# A minibinder for a nucleoside phosphorylase domain-containing protein

The target is a nucleoside phosphorylase domain-containing protein from the Cyanobacteriota/Melainabacteria group.

Target sequence: MEKGVSNLFGAFFVLKPKEIKASVVISPILYPKHFGSAEIHKSVLSYLVADFPGFTFVKTPMTQSAVFDLVLLLKKTKCREVVFIGALGGLLKGLKIGDVVTTNSAKPIQSVSSIHEETRKNLLAWKRRGVVGIDFETKAFFAAAKKAKLYARARYVVTDLPLNKPFYCEKSPEEKARIQIVLKQLCELNG

Starting binder sequence: MRVVVERGGVTIERYLDNARAVREALESAMDDVRELGDERLLDLLESLDREARRISGRPSDRFLRRVQRAIRAADRLRRRAAR

Computed backbone of the complex, before any changes:
């Protein structure tokens, strides 16, 4: 019989709790190969897990629950700090595609559960209240990190400007190249 | 080379890897300073923007440091005004 409660952690991480490093990096947009060569473990829940010198990396699905559940399980490990690396729809005046945004809290970021929440009315209201940008995962990330008592920060590449150049509009070659350079640099900062 | 500013409770980093990126960063800073009415700083930023428009290749490190200092000054002005 393979039905057992003891395998929940393994269903997310593949690795045992003691194998998770004190520093963890998670991302819905980066893959293990962005950080270097490593053995890649694919979980039954579609997470990709790689163990690097100095940190454990996990590629997450792009939903709030996927991020929340993964981060909360870090409570069972020696993990002390977690970094989220994601994409951001920039709202703050002056943000450009390719900018990097860093925050230690969810307050400046509006997370949504559905792209259908990104109406012009909502976007304008969020911008008026001083929201820096929008995404899917940040609220869940910080909520789970708080429950797991982890030091947490999030870093983002601005990939779109929802009020001016939404994610589905074609980016210029320069903007595309900029995003790739920035993603590489984000990986280097966490290695 | 990059410029780092703090705004809206976050840290924002912009990489200055070509003249176009420099001009975009300067444009953002000029917009902020124009709203705040500091003519001396605006003149400095506009001068740097004119220099950036004459650059056909990679900006020099010396020029980029001047840009960084001016943008940081604009950021400090904006943060003081926001308080």
């Amino acid at each position: 019989m393979e039905k057992g409660v003891s395998n929940l952690f393994g269903a997310f991480f593949v690795l045992k709790p003691k194998e998770i490093k004190a520093s963890v990096v998670i991302s819905p947009i980066l893959y293990p190969k962005h950080f270097g060569s490593a053995e890649i473990h694919k979980s039954v829940l579609s997470y990709l897990v790689a163990d690097f010198p100095g940190f454990t990396f996990v590629k997450t699905p792009m939903t709030q629950s996927a991020v929340f559940d993964l981060v909360l399980l870090l409570k069972k490990t020696k993990c002390r700090e977690v970094v989220f690396i994601g994409a951001l729809g920039g709202l703050l005046k002056g943000l450009k595609i390719g900018d990097v945004v860093t925050t230690n809290s969810a307050k400046p970021i509006q997370s949504v559960s559905s792209i259908h929440e990104e109406t012009r009315k909502n976007l304008l209201a969020w911008k008026r209240r001083g929201v820096v940008g929008i995404d899917f995962e940040t609220k869940a990330f910080f909520a789970a990190a708080k429950k797991a008592k982890l030091y947490a920060r999030a870093r983002y590449v601005v990939t779109d400007l929802p009020l001016n150049k939404p994610f589905y509009c074609e980016k210029s070659p320069e903007e595309k190249a900029r995003i790739q350079i920035v993603l590489k640099q984000l990986c280097e900062l966490n290695g | 080379m990059r410029v780092v500013v703090e705004r809206g409770g976050v840290t924002i980093e912009r990489y200055l890897d070509n003249a176009r990126a420099v001009r975009e960063a300067l444009e953002s800073a000029m917009d902020d300073v124009r709203e705040l009415g500091d003519e001396r700083l605006l003149d400095l930023l506009e001068s740097l923007d004119r220099e950036a428009r004459r650059i056909s290749g990679r900006p020099s490190d010396r020029f980029l440091r001047r840009v960084q200092r001016a943008i940081r000054a604009a950021d400090r002005l904006r943060r003081r005004a926001a308080r």

All structures and outcomes described here are computed predictions, with no experimental test behind them.

## The binder's strands and adjoining loops

The first variant mutates binder isoleucine 12 to valine and aspartate 17 to asparagine. Ile12, on the second strand, rests against target Leu95 and Asp99, while loop residue Asp17 grazes target Arg178 and Ile181. It ranks about the same, so the starting design remains the baseline for further mutations. Val12 keeps both partners and Asn17 still brushes Ile181, suggesting that a slightly smaller branched side chain suffices at position 12.

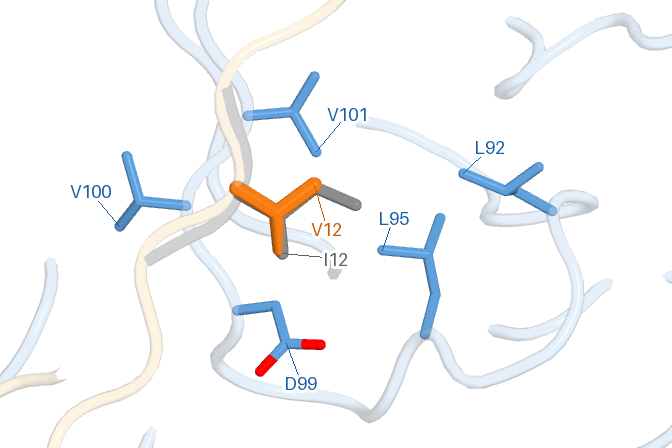
Isoleucine 12 to valine near target Leu95 and Asp99, with the old side chain gray, the new one orange and target residues blue. Throughout, dashed lines are the polar contacts of just the one model drawn; a bond that most other predictions lack is treated as absent in the text.

Arginine 7 to histidine comes with isoleucine 12 to tyrosine. Arg7, on the first strand, lies against target Leu92 and hydrogen-bonds to the Lys93 backbone; Ile12 covers nearby Leu95. This variant is predicted to bind far worse and is dropped. The binder cannot be placed reliably on the target. Tyrosine may be too bulky here, but either mutation could be responsible.

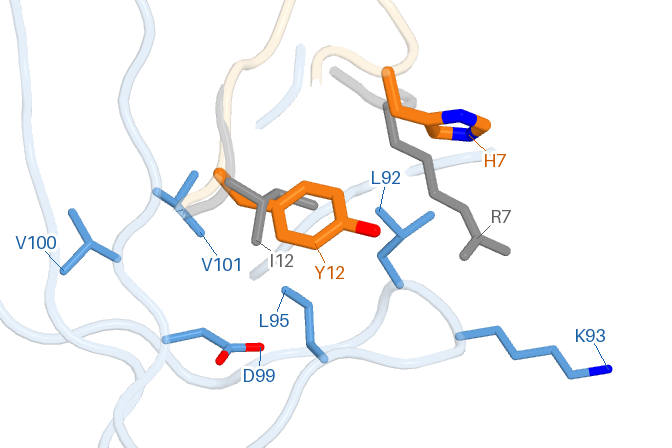
Isoleucine 12 to tyrosine and arginine 7 to histidine, with target Leu92, Lys93, Leu95 and Asp99.

Arginine 2 to alanine removes a first-strand positive charge near target Arg155, while glycine 8 to arginine enlarges a loop residue that skims target Pro108 and Val132. The ranking is essentially unchanged, and the baseline stays. Ala2 has no persistent contact, Arg8 reaches target Leu92 and Gly130, and binder Asn18 gains a hydrogen bond to target Glu174. These favorable-looking changes bring no net benefit.

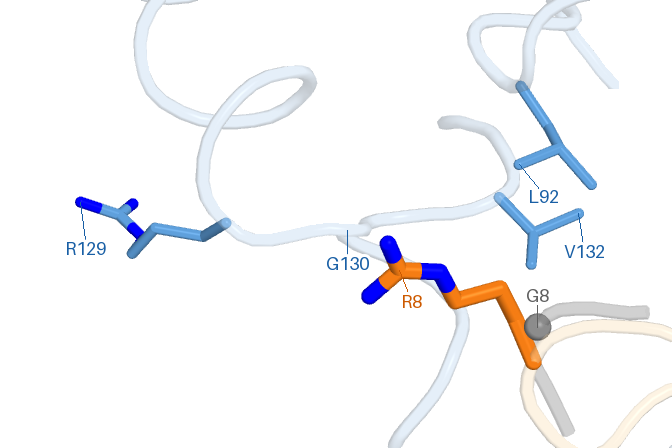
Glycine 8 to arginine, beside target Leu92, Gly130 and Val132.

Arginine 7 to serine and isoleucine 12 to valine shorten the side chains lying against target Leu92 and Leu95, respectively. The pair ranks worse and is set aside. Val12 holds its contacts, but Ser7 only grazes Leu92 and loses the hydrogen bond to target Lys93. Since valine was tolerated earlier, serine's short reach is the likelier cause.

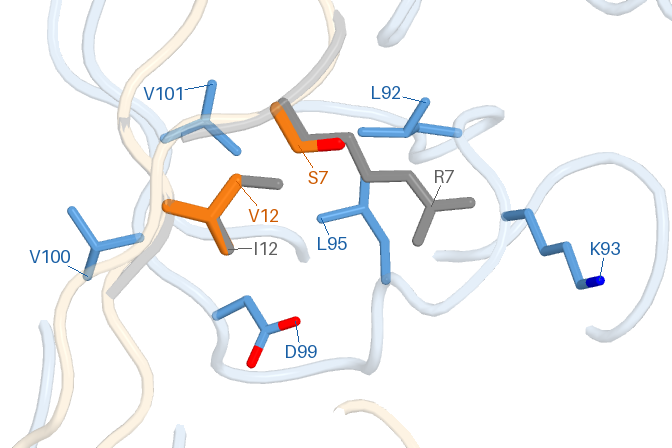
Isoleucine 12 to valine and arginine 7 to serine, near target Leu92, Lys93 and Leu95.

Arginine 7 to threonine again replaces the partner of target Leu92, alongside leucine 16 to proline at a loop position with no lasting contact. Predicted binding is worse, so neither is kept. Neither new residue engages the target, and the binder shifts: its Met1 meets target Val100 and Val182, while its Val10 and Glu13 lose packing against Val101 and Val100. Both the lost Leu92 contact and proline's rigidity may contribute.

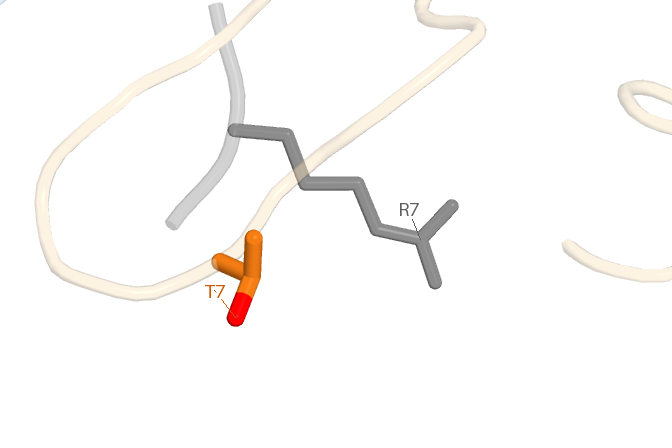
Arginine 7 to threonine, with the old binder overlaid on the new pose and no target residue near enough to draw.

Arginine 7 to methionine is paired with tyrosine 15 to glutamate. Arg7 meets target Leu92 and Lys93, and the second strand's Tyr15 lies against target Val182 and Gln185. The variant ranks far worse and is discarded. Met7 retains only Leu92, Glu15 hardly reaches Gln185, and binder Arg20 loses its salt bridge to target Glu174. A charge beside nonpolar Val182 may be costly, though its effect is not isolated.

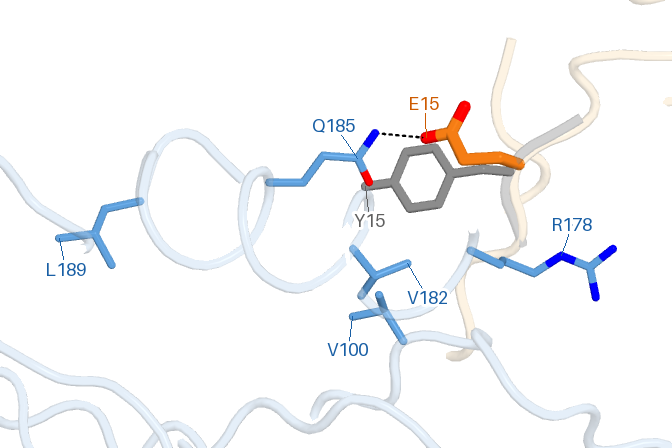
Tyrosine 15 to glutamate, facing target Val182 and Gln185.

Tyrosine 15 to asparagine removes the same ring from target Val182 and Gln185, while asparagine 18 to serine alters a loop residue without a regular partner. This variant is predicted to bind better and becomes the baseline. Asn15 hydrogen-bonds to Gln185, and Ser18 to target Glu174. These small, neutral polar groups apparently outweigh two drawbacks: binder Arg20 nears the like charge of target Arg178, and binder Glu35 loses its salt bridge to target Lys93.

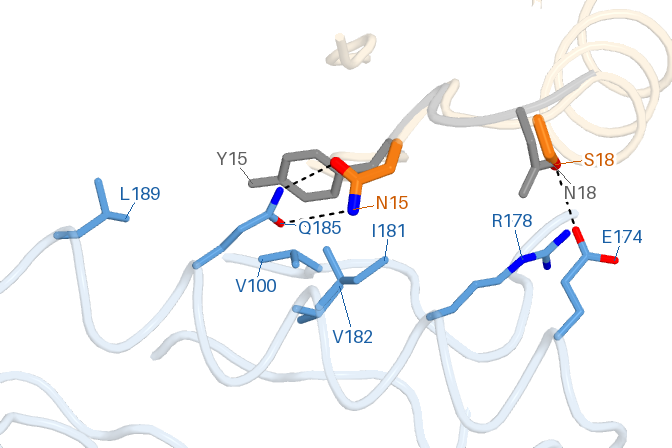
Tyrosine 15 to asparagine and asparagine 18 to serine, with target Gln185 and Glu174.

## The strand pairing along target Asp99 to Thr102

Isoleucine 12 to leucine and arginine 14 to glutamine alter two neighbors of target Asp99. Arg14 forms a salt bridge with it, hydrogen-bonds to the target's Gly94 backbone and leans on Lys96. The result ranks worse, leaving the baseline in place. Leu12 preserves isoleucine's contacts, whereas Gln14 keeps only Asp99, through packing and a hydrogen bond. Losing arginine's charge and reach is the more plausible explanation.

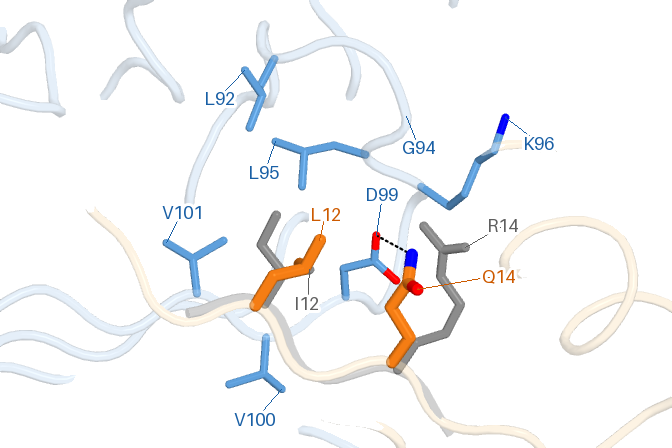
Isoleucine 12 to leucine and arginine 14 to glutamine, near target Gly94, Leu95, Lys96 and Asp99.

On the same strand, valine 10 to isoleucine accompanies threonine 11 to valine. Val10 nestles among target Val101, Pro108 and Val132, and Thr11 pairs its backbone with target Thr102. The variant is predicted to bind worse and is not retained. The backbone bond survives and binder Arg2 gains a hydrogen bond to target Gln185, but Ile10 loses Val101. Isoleucine may fit this hydrophobic patch less well, or threonine's hydroxyl may matter.

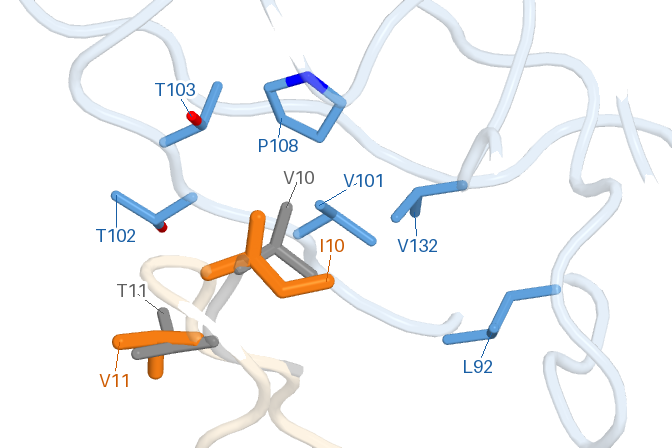
Valine 10 to isoleucine and threonine 11 to valine, with target Val101, Thr102, Pro108 and Val132.

## The helices and neighboring strand and loop positions

Aspartate 17 to leucine changes a loop residue just touching target Ile181, and serine 28 to asparagine changes a first-helix residue grazing target Gly94. Together they rank better and are carried forward. Leu17 settles against Ile181, while Asn28 contacts Gly94 and hydrogen-bonds to its backbone. Either could help: leucine suits a nonpolar neighbor, and asparagine reaches farther than serine.

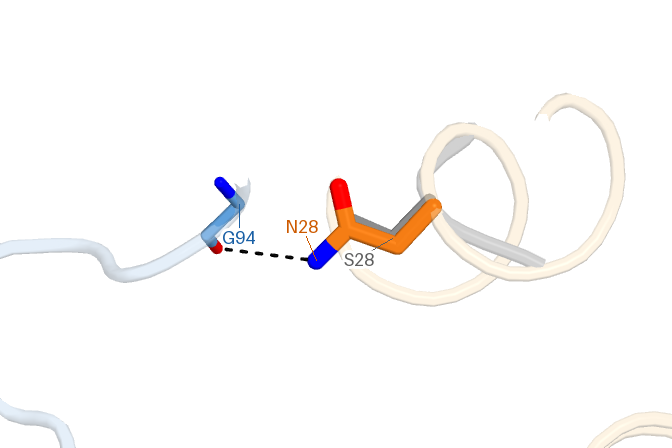
Serine 28 to asparagine, beside target Gly94.

Valine 5 to threonine, on the first strand, and arginine 72 to histidine, on the third helix, replace residues with no sustained target contact. Predicted binding is better, and both join the baseline. Neither new residue engages the target, although binder Leu17 now also meets target Arg178. The effect may be indirect; contacts at the mutated sites do not explain it.

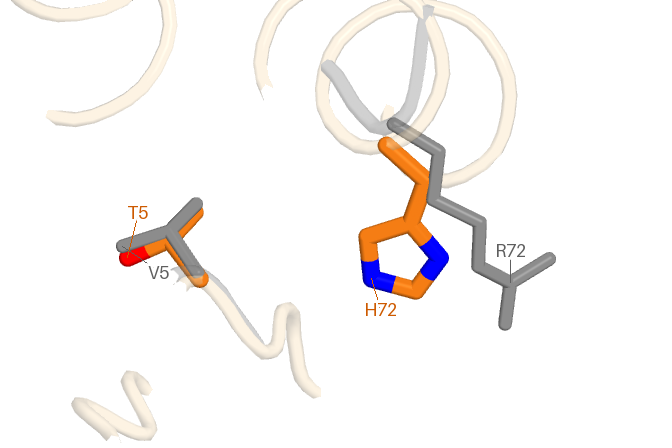
Valine 5 to threonine and arginine 72 to histidine, with no target residue close enough to show.

Arginine 20 to glutamine and aspartate 31 to glutamate both fall on the first helix. Arg20 lightly contacts target Glu174 and Arg178, and Asp31 brushes target Lys93. The variant ranks about level with the baseline and is not adopted. Gln20 remains marginal, while Glu31 forms a salt bridge with Lys93, perhaps too exposed to water to add much.

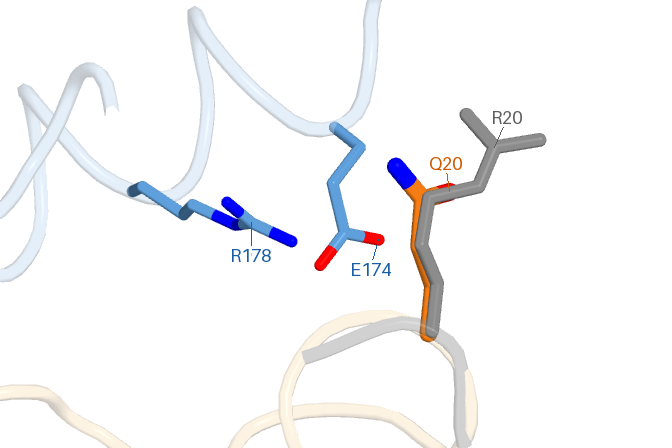
Arginine 20 to glutamine, near target Glu174 and Arg178.

Valine 10 to isoleucine returns at the target's Val101 patch, now with alanine 21 to aspartate, at a first-helix position skimming target Glu174 and Arg178. This combination ranks worse and is dropped. Ile10 keeps valine's partners this time, and Asp21 forms salt bridges with target Lys96 and Arg178. However, binder Arg7, Leu17 and Ser18 lose their respective interactions with target Leu92, Ile181 and Glu174. The new charge pairs may come at the expense of more useful contacts.

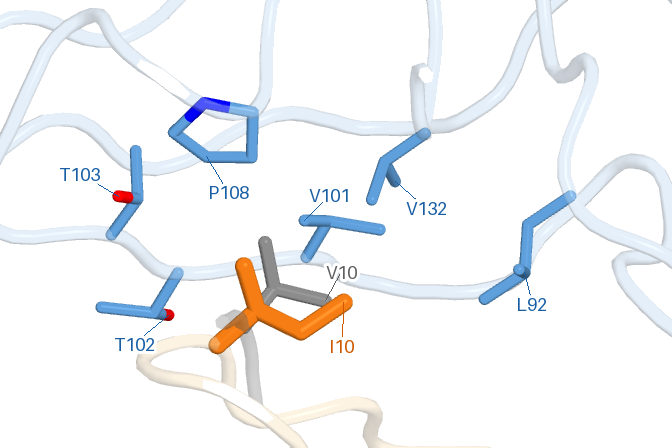
Valine 10 to isoleucine, among target Val101, Pro108 and Val132.

Arginine 14 to lysine and asparagine 28 to isoleucine replace residues that hydrogen-bond to target Gly94, with Arg14 also bridging to target Asp99. Predicted binding is about the same, so the baseline stands. Lys14 preserves both the hydrogen bond and the salt bridge. Ile28 touches Gly94 without bonding, and binder Ile12 loses Asp99. Positive charge at position 14 seems to matter more than arginine's exact shape.

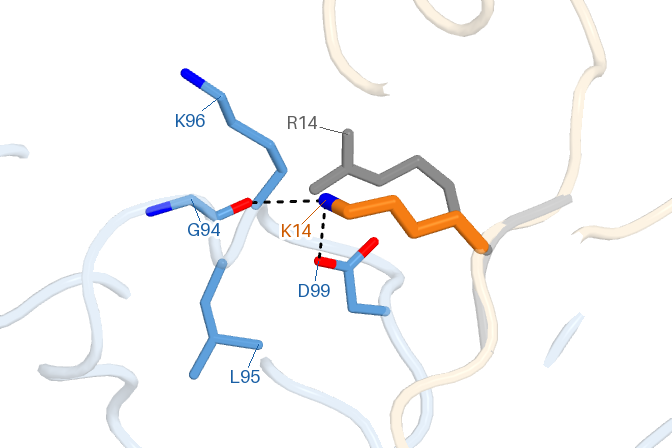
Arginine 14 to lysine, with target Gly94, Lys96 and Asp99.

Arginine 2 to histidine is combined with glutamate 24 to glutamine. Arg2 now just reaches target Gln185, while the first helix's Glu24 lies against target Lys96 and forms a salt bridge with Arg178. The variant ranks worse and is left behind. His2 has no steady partner, Gln24 keeps Lys96 but offers Arg178 only a hydrogen bond, and binder Leu17 loses Arg178. Neutralizing Glu24 is the likelier cause.

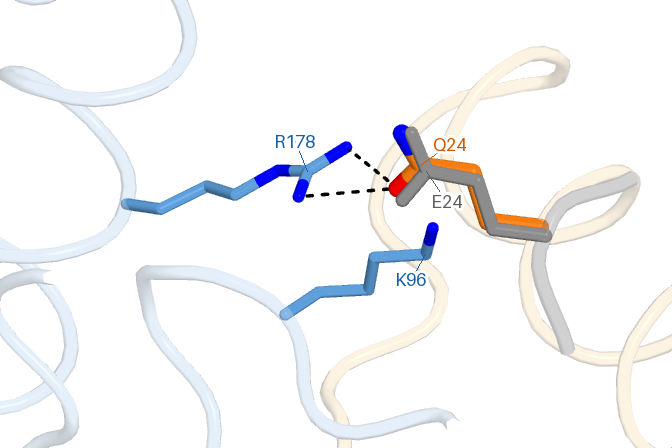
Glutamate 24 to glutamine, beside target Lys96 and Arg178.

## The target's Leu92 loop and the strands beside it

Arginine 7 to aspartate reverses the charge next to target Leu92, and arginine 14 to glutamine neutralizes the partner of target Asp99. The pair is predicted to bind far worse, and the baseline holds. Asp7 still contacts Leu92, but Gln14 only grazes Asp99 and target Gly94, and binder Ile12 loses Asp99. This again points to the salt bridge at position 14, with Asp7 possibly adding to the penalty.

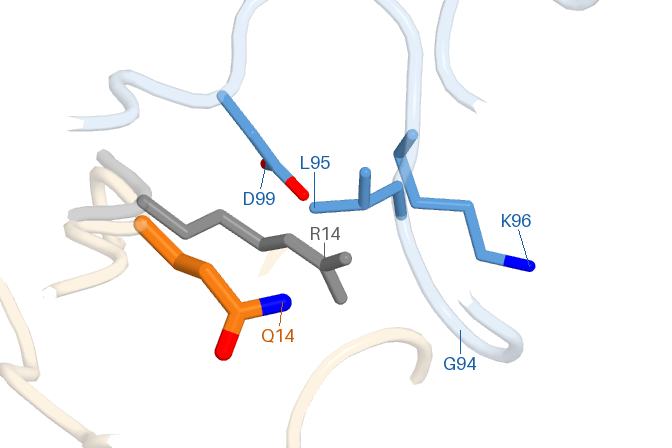
Arginine 14 to glutamine, near target Gly94, Lys96 and Asp99.

Glutamate 13 to leucine comes with asparagine 28 to aspartate. Glu13, on the second strand, rests against target Val100, pairs with its backbone and forms a salt bridge with target Arg155; Asn28 bonds to target Gly94. The variant ranks worse and is not kept. Leu13 retains the Val100 contacts but loses the bridge, Asp28 loses the hydrogen bond, and binder Arg14 sits near the like charge of target Lys96. Because losing that hydrogen bond was tolerated with Ile28, the missing bridge or Asp28's new charge is more suspect.

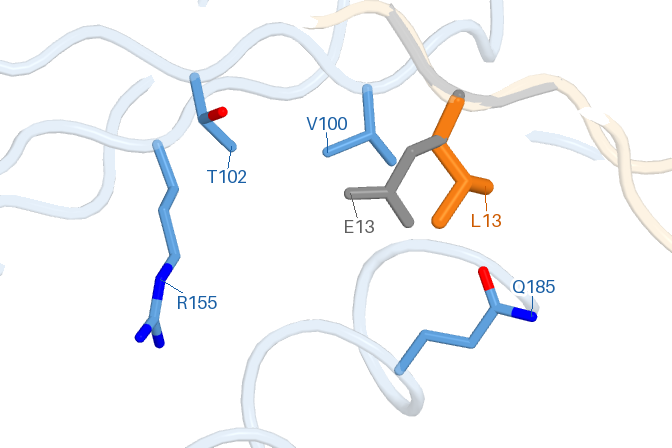
Glutamate 13 to leucine, with target Val100 and Arg155.

## The whole interface

The best design carries tyrosine 15 to asparagine, asparagine 18 to serine, aspartate 17 to leucine, serine 28 to asparagine, valine 5 to threonine and arginine 72 to histidine. It is predicted to bind far better than the start, with a confidently modelled interface.

Final binder sequence: MRVVTERGGVTIERNLLSARAVREALENAMDDVRELGDERLLDLLESLDREARRISGRPSDRFLRRVQRAIHAADRLRRRAAR

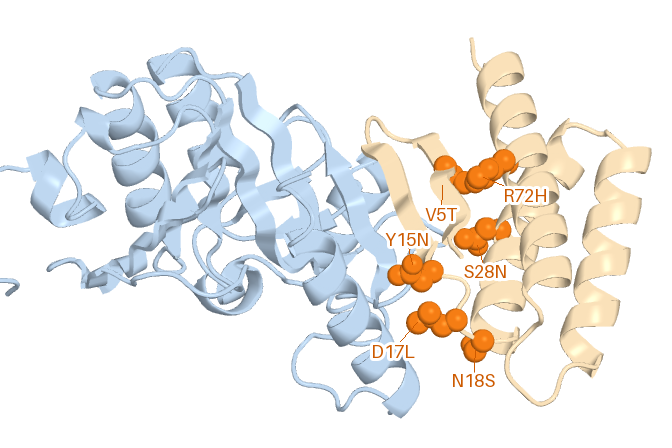
The final complex, with the target pale blue, the binder pale orange and side chains that differ from the start as orange spheres.

The predictions favor a binder strand whose positions 11 and 13 pair with the backbone of target Thr102 and Val100, flanked by compact hydrophobic residues: valine at 10, and isoleucine or valine at 12. They also favor complementary charges, with glutamate at 13 for target Arg155, arginine or lysine at 14 for target Asp99, and glutamate at 24 for target Arg178.

Around this core, the preferred binder places Arg7 against target Leu92 and Leu17 against target Ile181, with small polar residues at 15, 18 and 28 bonding to target Gln185, Glu174 and Gly94. Mutations came in pairs, so individual preferences remain inferences. The predictions argue against short side chains at 7, isoleucine at 10, tyrosine at 12, glutamate at 15, and neutralizing positions 13, 14 or 24.